# Trying side-chain replacements in a minibinder against RelE

The target, the bacterial addiction module toxin RelE: MKNFGKKQKNMPKIFWKNSVLRDIKNIDTKMQNSIRKIVENEIASNPNKGKPLKGFFNKCYSYRIGNYRIIYTAVHDGILILRVGHRKDVYRE

The starting design, a 90-residue minibinder: MKIELLSENGNLVEIDLDEVKKYSKEILELAFRKLGIKDNPTDIKVFFAKNTDGFTYVVFAYKDSKGNQTYVVFDPNELLELLEEVKKEQ

Backbone model:
Amino acid sequence: MKNFGKKQKNMPKIFWKNSVLRDIKNIDTKMQNSIRKIVENEIASNPNKGKPLKGFFNKCYSYRIGNYRIIYTAVHDGILILRVGHRKDVYRE
Amino acid sequence: MKIELLSENGNLVEIDLDEVKKYSKEILELAFRKLGIKDNPTDIKVFFAKNTDGFTYVVFAYKDSKGNQTYVVFDPNELLELLEEVKKEQ
């Protein structure tokens, strides 16, 4: 498929909500790298891999990596990462 | 051109897109400074993305200091605050 890529085969764009840059910075480096790889290799290519979240005003998904959750939504030509955090804290804003 | 955007708080925020584009580098640099991020964004473009429910996000596309294409999105309230702070520093 090809709706989420721009490079060779329309690689999907990965959009980061600004607050997520702080979320990731506060996580240890090994987990940061794992999160980036999951986003690039699993979520961007197939946004449906995450668990749909109900009760939100838009269609959001949660993807689990250890005790962390990546919250994201699909956008026109990619995905938008909305929140990254420990499962106890990720739904608090 | 002025546009109204729906924030995560549910309020409408009026954003002057021409001003956002004019100050796009300063906005990113201010945001990075507030986050303690040391990066020098180049090749900055501003455009819109929509999710499946029609919500519009203002996107800053740029090359990071390693040359990677990066896309960052701001909540409209935060974007307005950054823009106004940048304008005060002029």

The site centers on a target strand running from Lys13 to Lys17. The binder's fifth strand pairs with it, with backbone hydrogen bonds from Tyr71 and Val73 to the target's Trp16, while binder side chains gather around the target's Phe15 and Leu80. Next door, a target helix presents Asn18, Leu21, Arg22 and Lys25, and the binder's first helix lies against it.

All structures and binding effects here are computed, and only experiments could confirm them.

## Trial 1: E78D

The E78D variant, modelled with the target, looks like a much weaker binder than the starting design, which remains the running best. Glu78, in the binder's second helix, hydrogen-bonds to the target's Asn18. Aspartate keeps the charge but is one carbon shorter, and the variant has no convincing bound arrangement. Lost reach may contribute, although the contacts do not explain so large a drop.

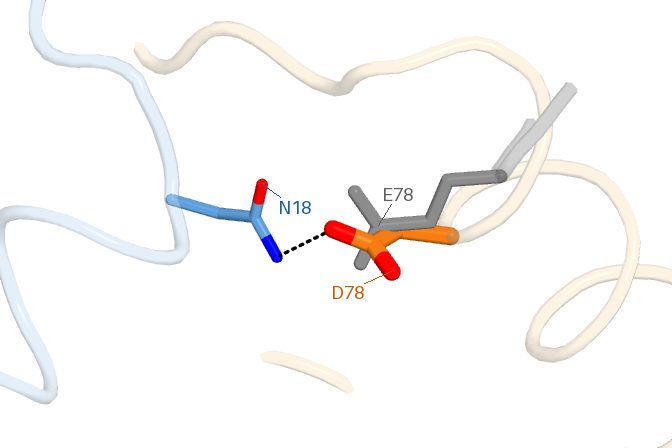
E78D beside the target's Asn18, with the old side chain gray, the new one orange and target residues blue. Each close-up shows one of several predicted models, with close polar atoms joined by dashes; the discussion ignores those that don't recur across predictions.

## Trial 2: T52A and Y71R

The binder is changed by T52A and Y71R, and predicted binding improves. In a binder loop, Thr52 only grazes the target's Lys59 and Ala74, and alanine makes no lasting contact. Arg71 gives up the tyrosine's contact with the target's Ile14 but still lies against Lys13 and Phe15 and bonds to the Trp16 backbone. Elsewhere, binder Phe32 now meets target Leu21, and binder Val73 meets target Lys17.

Arginine's long hydrocarbon stem can plausibly stand in for a ring, but neither replacement can be credited alone. Both carry forward into the new running best.

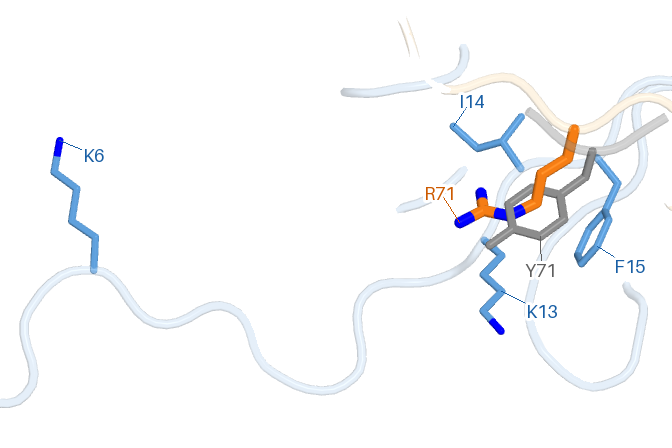
Y71R with the target's Lys13, Ile14 and Phe15.

## Trial 3: L35F and E78I

The predicted effect of L35F with E78I is severely detrimental. Leu35, in the binder's first helix, rests on the target's Leu21 and Arg22, and its backbone hydrogen-bonds to Lys25. Phenylalanine may be too bulky there, while isoleucine at 78 has no polar group to offer the target's Asn18. No reliable complex emerges to tell these explanations apart, and both replacements are dropped.

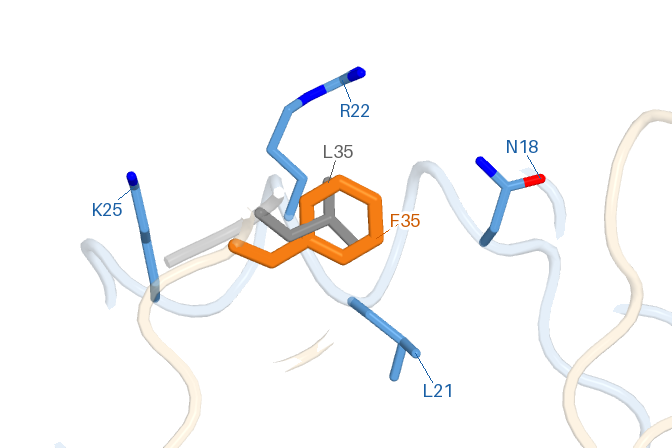
L35F with the target's Asn18, Leu21, Arg22 and Lys25.

## Trial 4: R71Y and V72Q

For R71Y with V72Q, the computed change in binding is a decrease, so the running best stands. Binder Val72 normally nestles against the target's Asn18 and Leu21, which glutamine hardly reaches. The restored Tyr71 keeps only the target's Phe15, losing Lys13 and the backbone bond to Trp16.

The binder shifts, gaining a hydrogen bond from its Asn51 to the target's Thr73, but its Phe32 and Ile37 leave target Leu21 and its Phe47 leaves target Phe15. Tyr71 paired properly in the starting design, which casts suspicion on the polar glutamine.

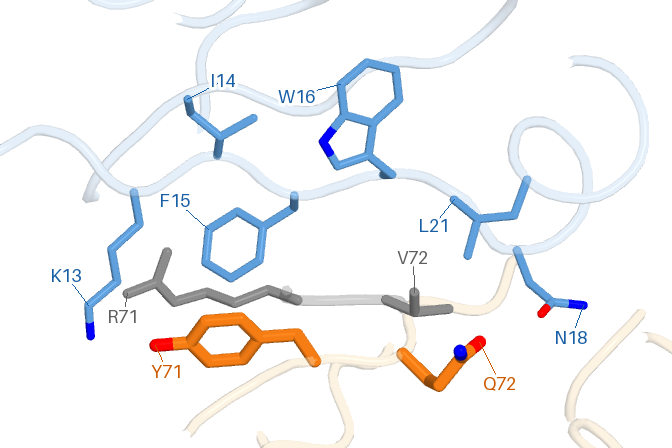
R71Y and V72Q with the target's Lys13 to Trp16, Asn18 and Leu21.

## Trial 5: N51Q and R71W

Predicted binding strength for the N51Q and R71W variant is far lower than for the running best, and neither is kept. Asn51, on the binder's third strand, merely brushes the target's Val75, whereas Arg71 belongs to the central strand pairing. A broad, rigid tryptophan might fit poorly beside the target's Lys13 and Phe15, but with no dependable docking, the longer glutamine cannot be cleared either.

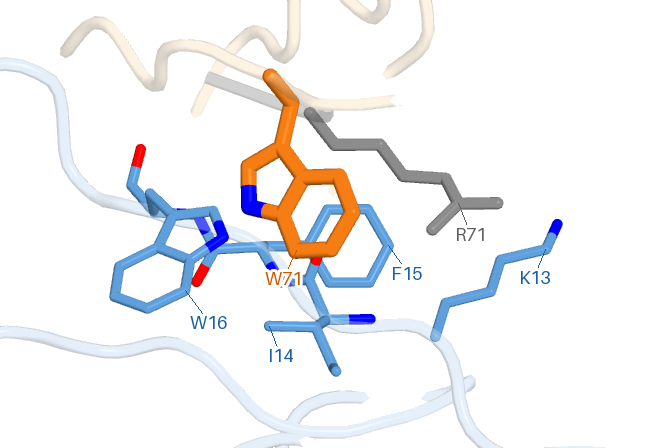
R71W, laid onto the earlier design's pose, with the target's Lys13 to Trp16.

## Trial 6: L35K

Modelled with the target, the L35K variant appears to be a weaker binder and is set aside. Lysine touches the target's Asn18 and Arg22, but loses leucine's contact with Leu21 and the backbone bond to Lys25. Binder Phe32 and Ile37 also leave target Leu21, and binder Val73 leaves target Phe15. The new positive charge sits close to the target's Arg22, so repulsion probably adds to the lost hydrophobic packing.

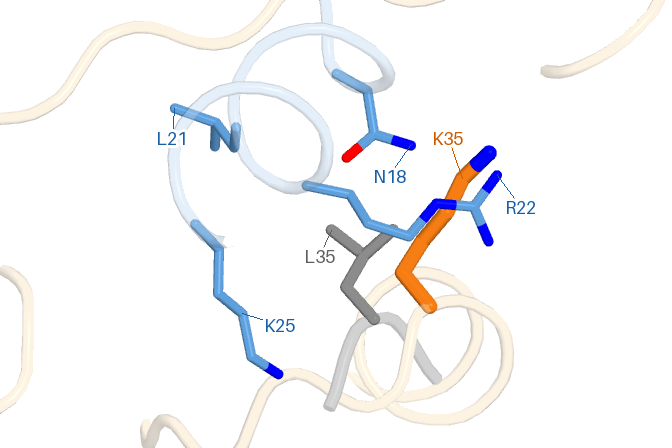
L35K with the target's Asn18, Leu21, Arg22 and Lys25.

## Trial 7: L35I

With L35I, the expected result is impaired binding, so leucine stays. Isoleucine still contacts the target's Leu21 and Arg22, but the backbone bond to Lys25 disappears, as does binder Phe32's contact with Leu21. The two side chains are equally large and similarly greasy, which points to shape: branching next to the backbone may seat this part of the helix differently.

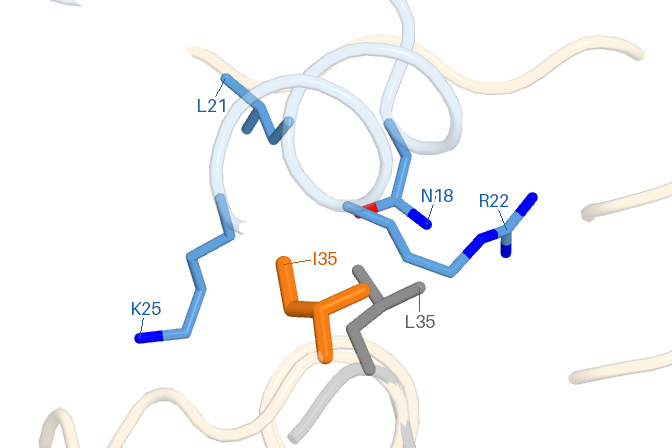
L35I with the target's Asn18, Leu21, Arg22 and Lys25.

## Trial 8: E8A and Y57Q

The modelled effect of E8A with Y57Q is strongly unfavorable, and both are discarded. Glu8, in a binder loop, forms a salt bridge with the target's Lys17, and Tyr57, on the fourth strand, leans on the target's Leu80. The replacements remove a complementary charge and an aromatic surface at once. The variant finds no trustworthy placement, and either loss could be responsible.

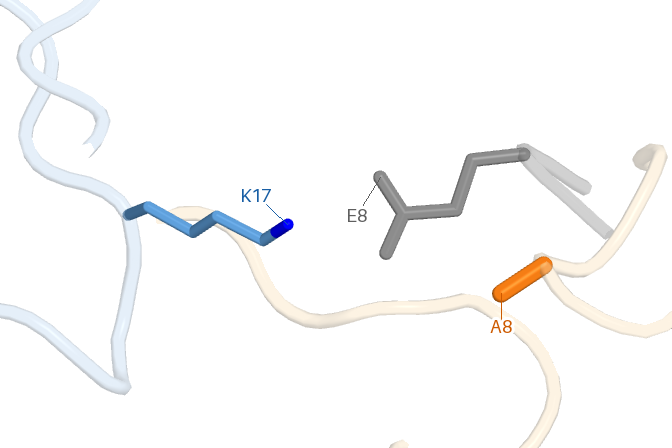
E8A, laid onto the earlier design's pose, with the target's Lys17.

## Trial 9: V72I

For V72I, predicted binding falls sharply, leaving the running best unchanged. Isoleucine adds just one carbon to the valine that sits against the target's Asn18 and Leu21, yet no well-defined complex forms in the model. The likely reading is that this spot, where the paired strand meets the target helix, has little spare room.

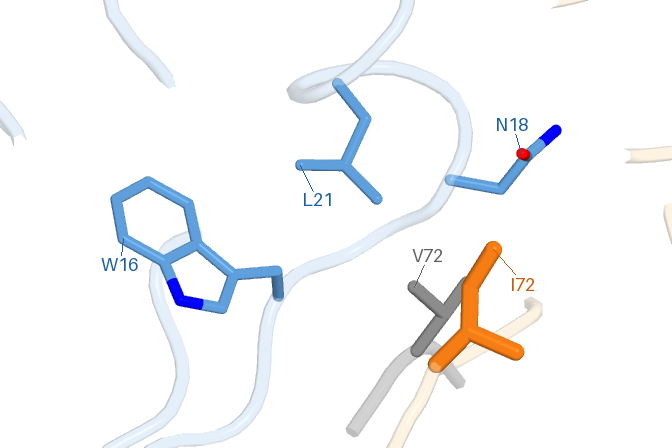
V72I with the target's Trp16, Asn18 and Leu21.

## Trial 10: F32T and R71E

Computed binding strength for the F32T and R71E variant is about level with the running best, which is retained. Threonine, in the binder's first helix, loses phenylalanine's contact with the target's Leu21. Glu71 still lies against the target's Lys13 and Phe15 and adds a salt bridge to Lys13, but lacks the backbone bond to Trp16.

The binder shifts: its Asn51 and Ala52 engage the target's Thr73 and Lys59, while its Ile37 and Val72 leave target Leu21 and its Phe47 leaves target Phe15. Gains and losses appear to cancel.

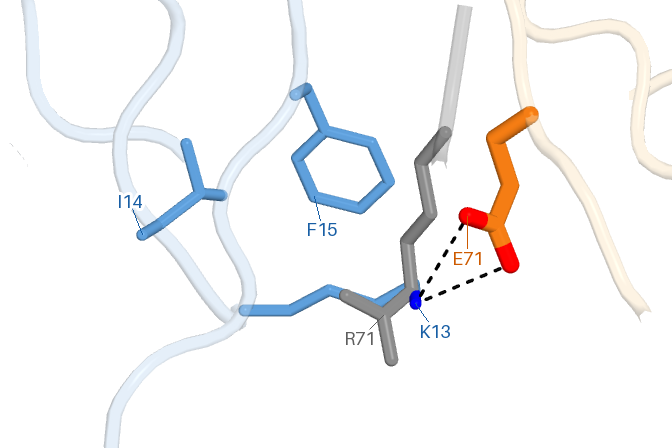
R71E with the target's Lys13, Ile14 and Phe15.

## Trial 11: R71I and V72M

The variant carrying R71I and V72M is modelled as a far weaker binder and goes no further. These neighbors on the binder's pairing strand normally touch the target's Lys13 and Phe15 on one side and Asn18 and Leu21 on the other. No credible complex results. Methionine may crowd position 72, as isoleucine seems to, but this pair cannot separate that from the change at 71.

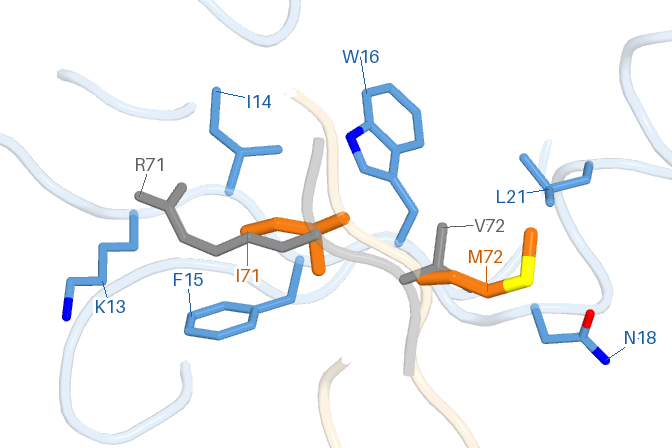
R71I and V72M, laid onto the earlier design's pose, with the target's Lys13 to Trp16, Asn18 and Leu21.

## Trial 12: F74H and E78H

Introducing F74H and E78H has essentially no net effect on predicted binding, and the running best stays. His74, on the binder's fifth strand, rests against the target's Asn18 as phenylalanine did, so a more polar ring seems acceptable. His78 only skims Asn18, without glutamate's hydrogen bond. That bond is evidently dispensable in this variant, so its loss alone is a poor explanation for E78D.

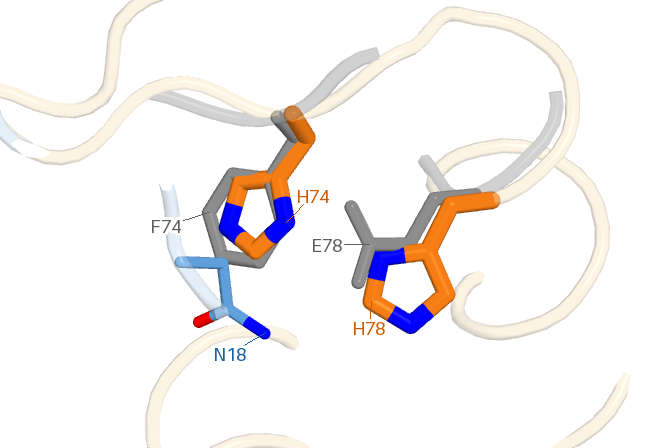
F74H and E78H with the target's Asn18.

## Trial 13: R71I

The computed effect of R71I alone is heavily detrimental, so arginine remains. Arg71's contacts with the target's Lys13, Phe15 and Trp16 give way to no reliable binding arrangement, showing that this replacement could account for trial 11 without help. Tyrosine, arginine and glutamate all allow a complex, so charge is unlikely to be the issue. Isoleucine's branch beside the backbone, or its lack of a polar tip, may be.

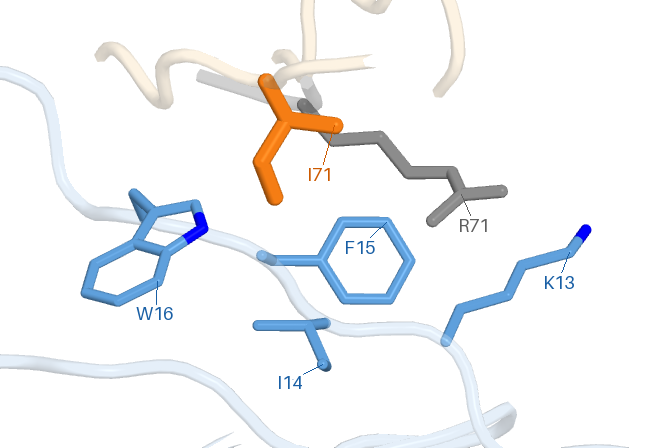
R71I, laid onto the earlier design's pose, with the target's Lys13 to Trp16.

## Trial 14: V59L

For V59L, the predicted change in binding is a steep decrease, and valine is kept. Val59, on the binder's fourth strand, presses against the target's Phe15 together with binder Phe47 and Val73. With leucine, the model cannot settle on a complex. The larger side chain probably overfills this cluster, and leucine is also less suited to strands than valine.

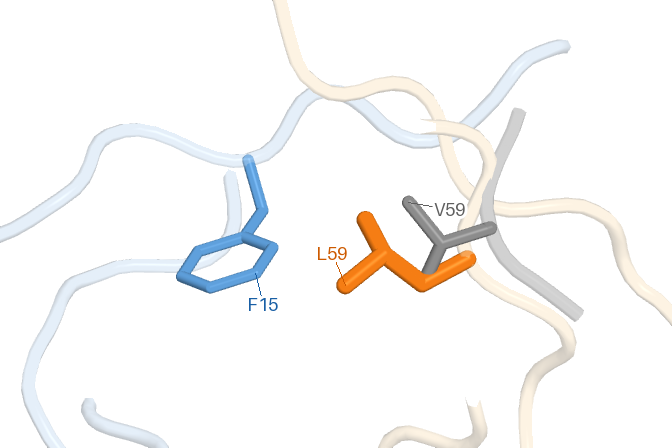
V59L with the target's Phe15.

## Trial 15: E8A and I37A

Expected binding strength for the E8A and I37A variant is lower than for the running best, so neither carries forward. Both binder loop positions lose hold: Ala8 cannot form the salt bridge with the target's Lys17, and Ala37 no longer reaches the target's Leu21. Their shares of the cost are unknown. A complex still forms without Glu8, however, suggesting that Y57Q contributed to the larger drop in trial 8.

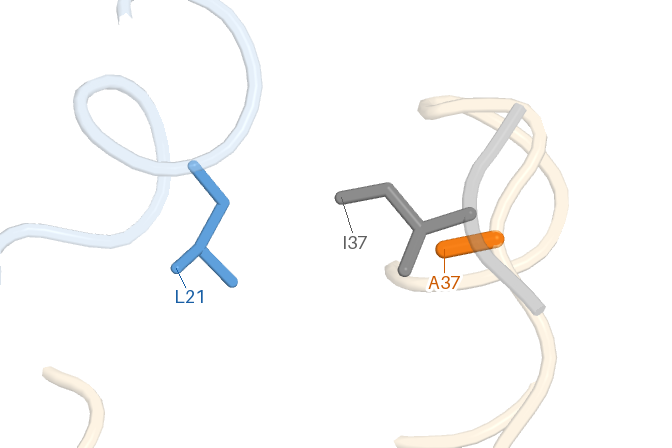
I37A with the target's Leu21.

## Trial 16: D53Q

The D53Q variant, modelled with the target, looks like a much stronger binder and becomes the running best. Asp53, in a binder loop, touched the target's Asn58 in the starting design but has no stable contact going into this trial. Glutamine hydrogen-bonds to the backbone of the target's Phe56 and Asn58 and rests against Cys60. It is longer than aspartate, and its amide can donate hydrogen bonds as well as accept them, which probably suits this target loop.

Its neighbors engage too. Binder Asn51 meets target Thr73, and binder Ala52 contacts target Lys59 and forms a backbone hydrogen bond with Ala74. Binder Phe32 loses target Leu21, apparently an affordable price.

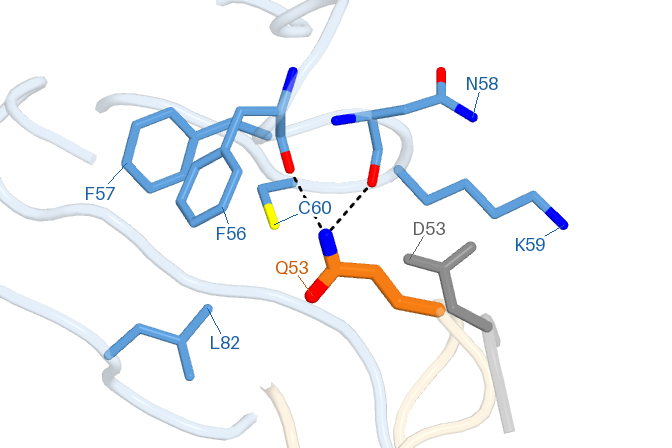
D53Q, with the old binder laid onto the new pose, beside the target's Phe56 to Cys60 and Leu82.

## Trial 17: F47M and E78N

The binder is changed by F47M and E78N, and predicted binding is badly impaired, so both are dropped. Methionine, on the third strand, loses phenylalanine's contact with the target's Phe15, while Asn78 keeps the hydrogen bond to the target's Asn18. Binder Asn51 and Ala52 also let go of the target's Thr73, Lys59 and Ala74. The missing ring is a plausible cause, though the lost charge at 78 cannot be excluded.

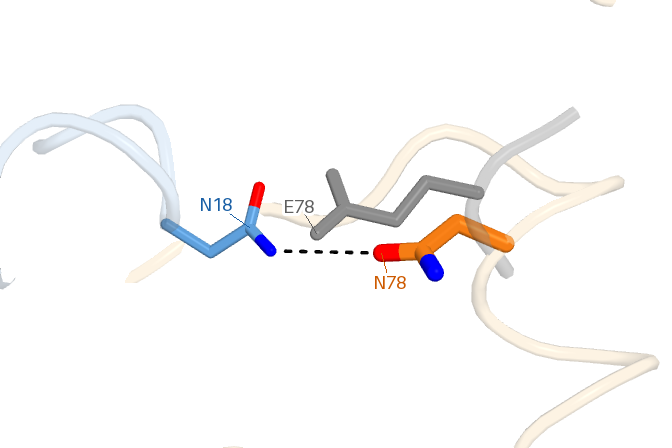
E78N with the target's Asn18.

## Trial 18: Q53F

The predicted effect of Q53F is very unfavorable, and glutamine stays. Phenylalanine lies against the target's Asn58, Lys59 and Cys60, but its ring cannot make glutamine's hydrogen bonds to the backbone. Binder Asn51 loses target Thr73, and binder Ala52 loses target Lys59. Filling the space seems to be no substitute for satisfying this loop's polar groups.

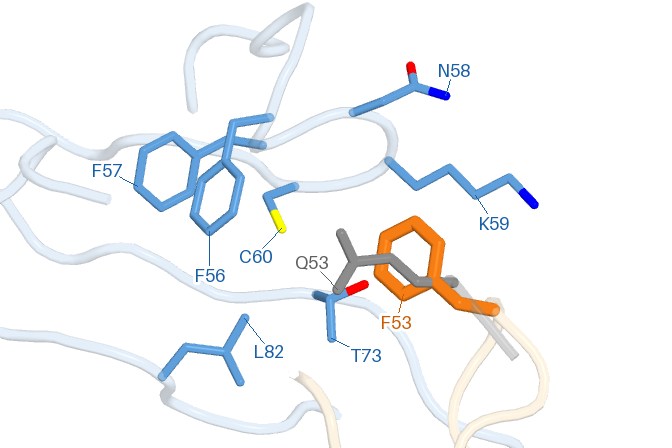
Q53F with the target's Phe56 to Cys60, Thr73 and Leu82.

## The final design

The best design overall carries T52A, D53Q and Y71R: MKIELLSENGNLVEIDLDEVKKYSKEILELAFRKLGIKDNPTDIKVFFAKNAQGFTYVVFAYKDSKGNQTRVVFDPNELLELLEEVKKEQ

Its interface is confidently modelled, and it is predicted to bind far better than the starting design.

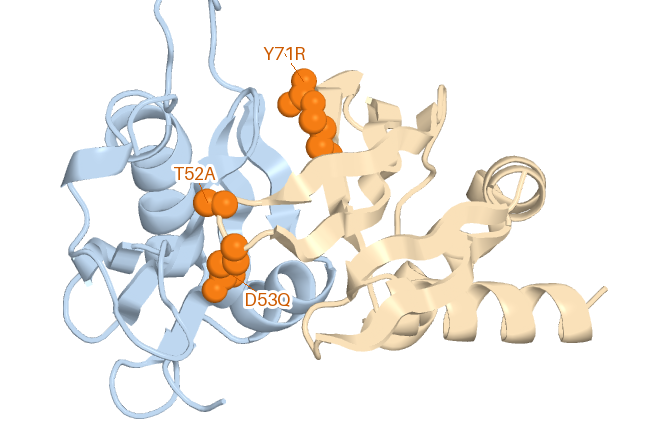
The whole final complex, with the target pale blue, the binder pale orange and side chains that differ from the start as orange spheres.

## What this target wants

The predictions favor a binder strand paired with the target's Trp16 and Asn18 through positions 71 and 73, with closely fitted hydrophobic residues around it. That means valine at 72 against the target's Asn18 and Leu21, and valine at 59 against Phe15, where even one extra carbon is costly in either case. Phe47 and Tyr57 also look worth keeping, though they were replaced only in pairs. Position 71 suits a long side chain with a polar tip, such as arginine, and isoleucine should be avoided.

Against the target helix, the models prefer leucine at 35 to isoleucine or to a positive charge near the target's Arg22. They support keeping Ile37 on target Leu21 and Glu8 opposite target Lys17, at least as a pair. Near the target's Asn18, histidines are tolerated together at 74 and 78, but aspartate at 78 is strongly disfavored.

The clearest predicted gain comes from glutamine at 53, next to a small alanine at 52. The target loop from Phe56 to Cys60 appears to reward an amide long enough to hydrogen-bond to its backbone, which neither a short acid nor an aromatic ring provides.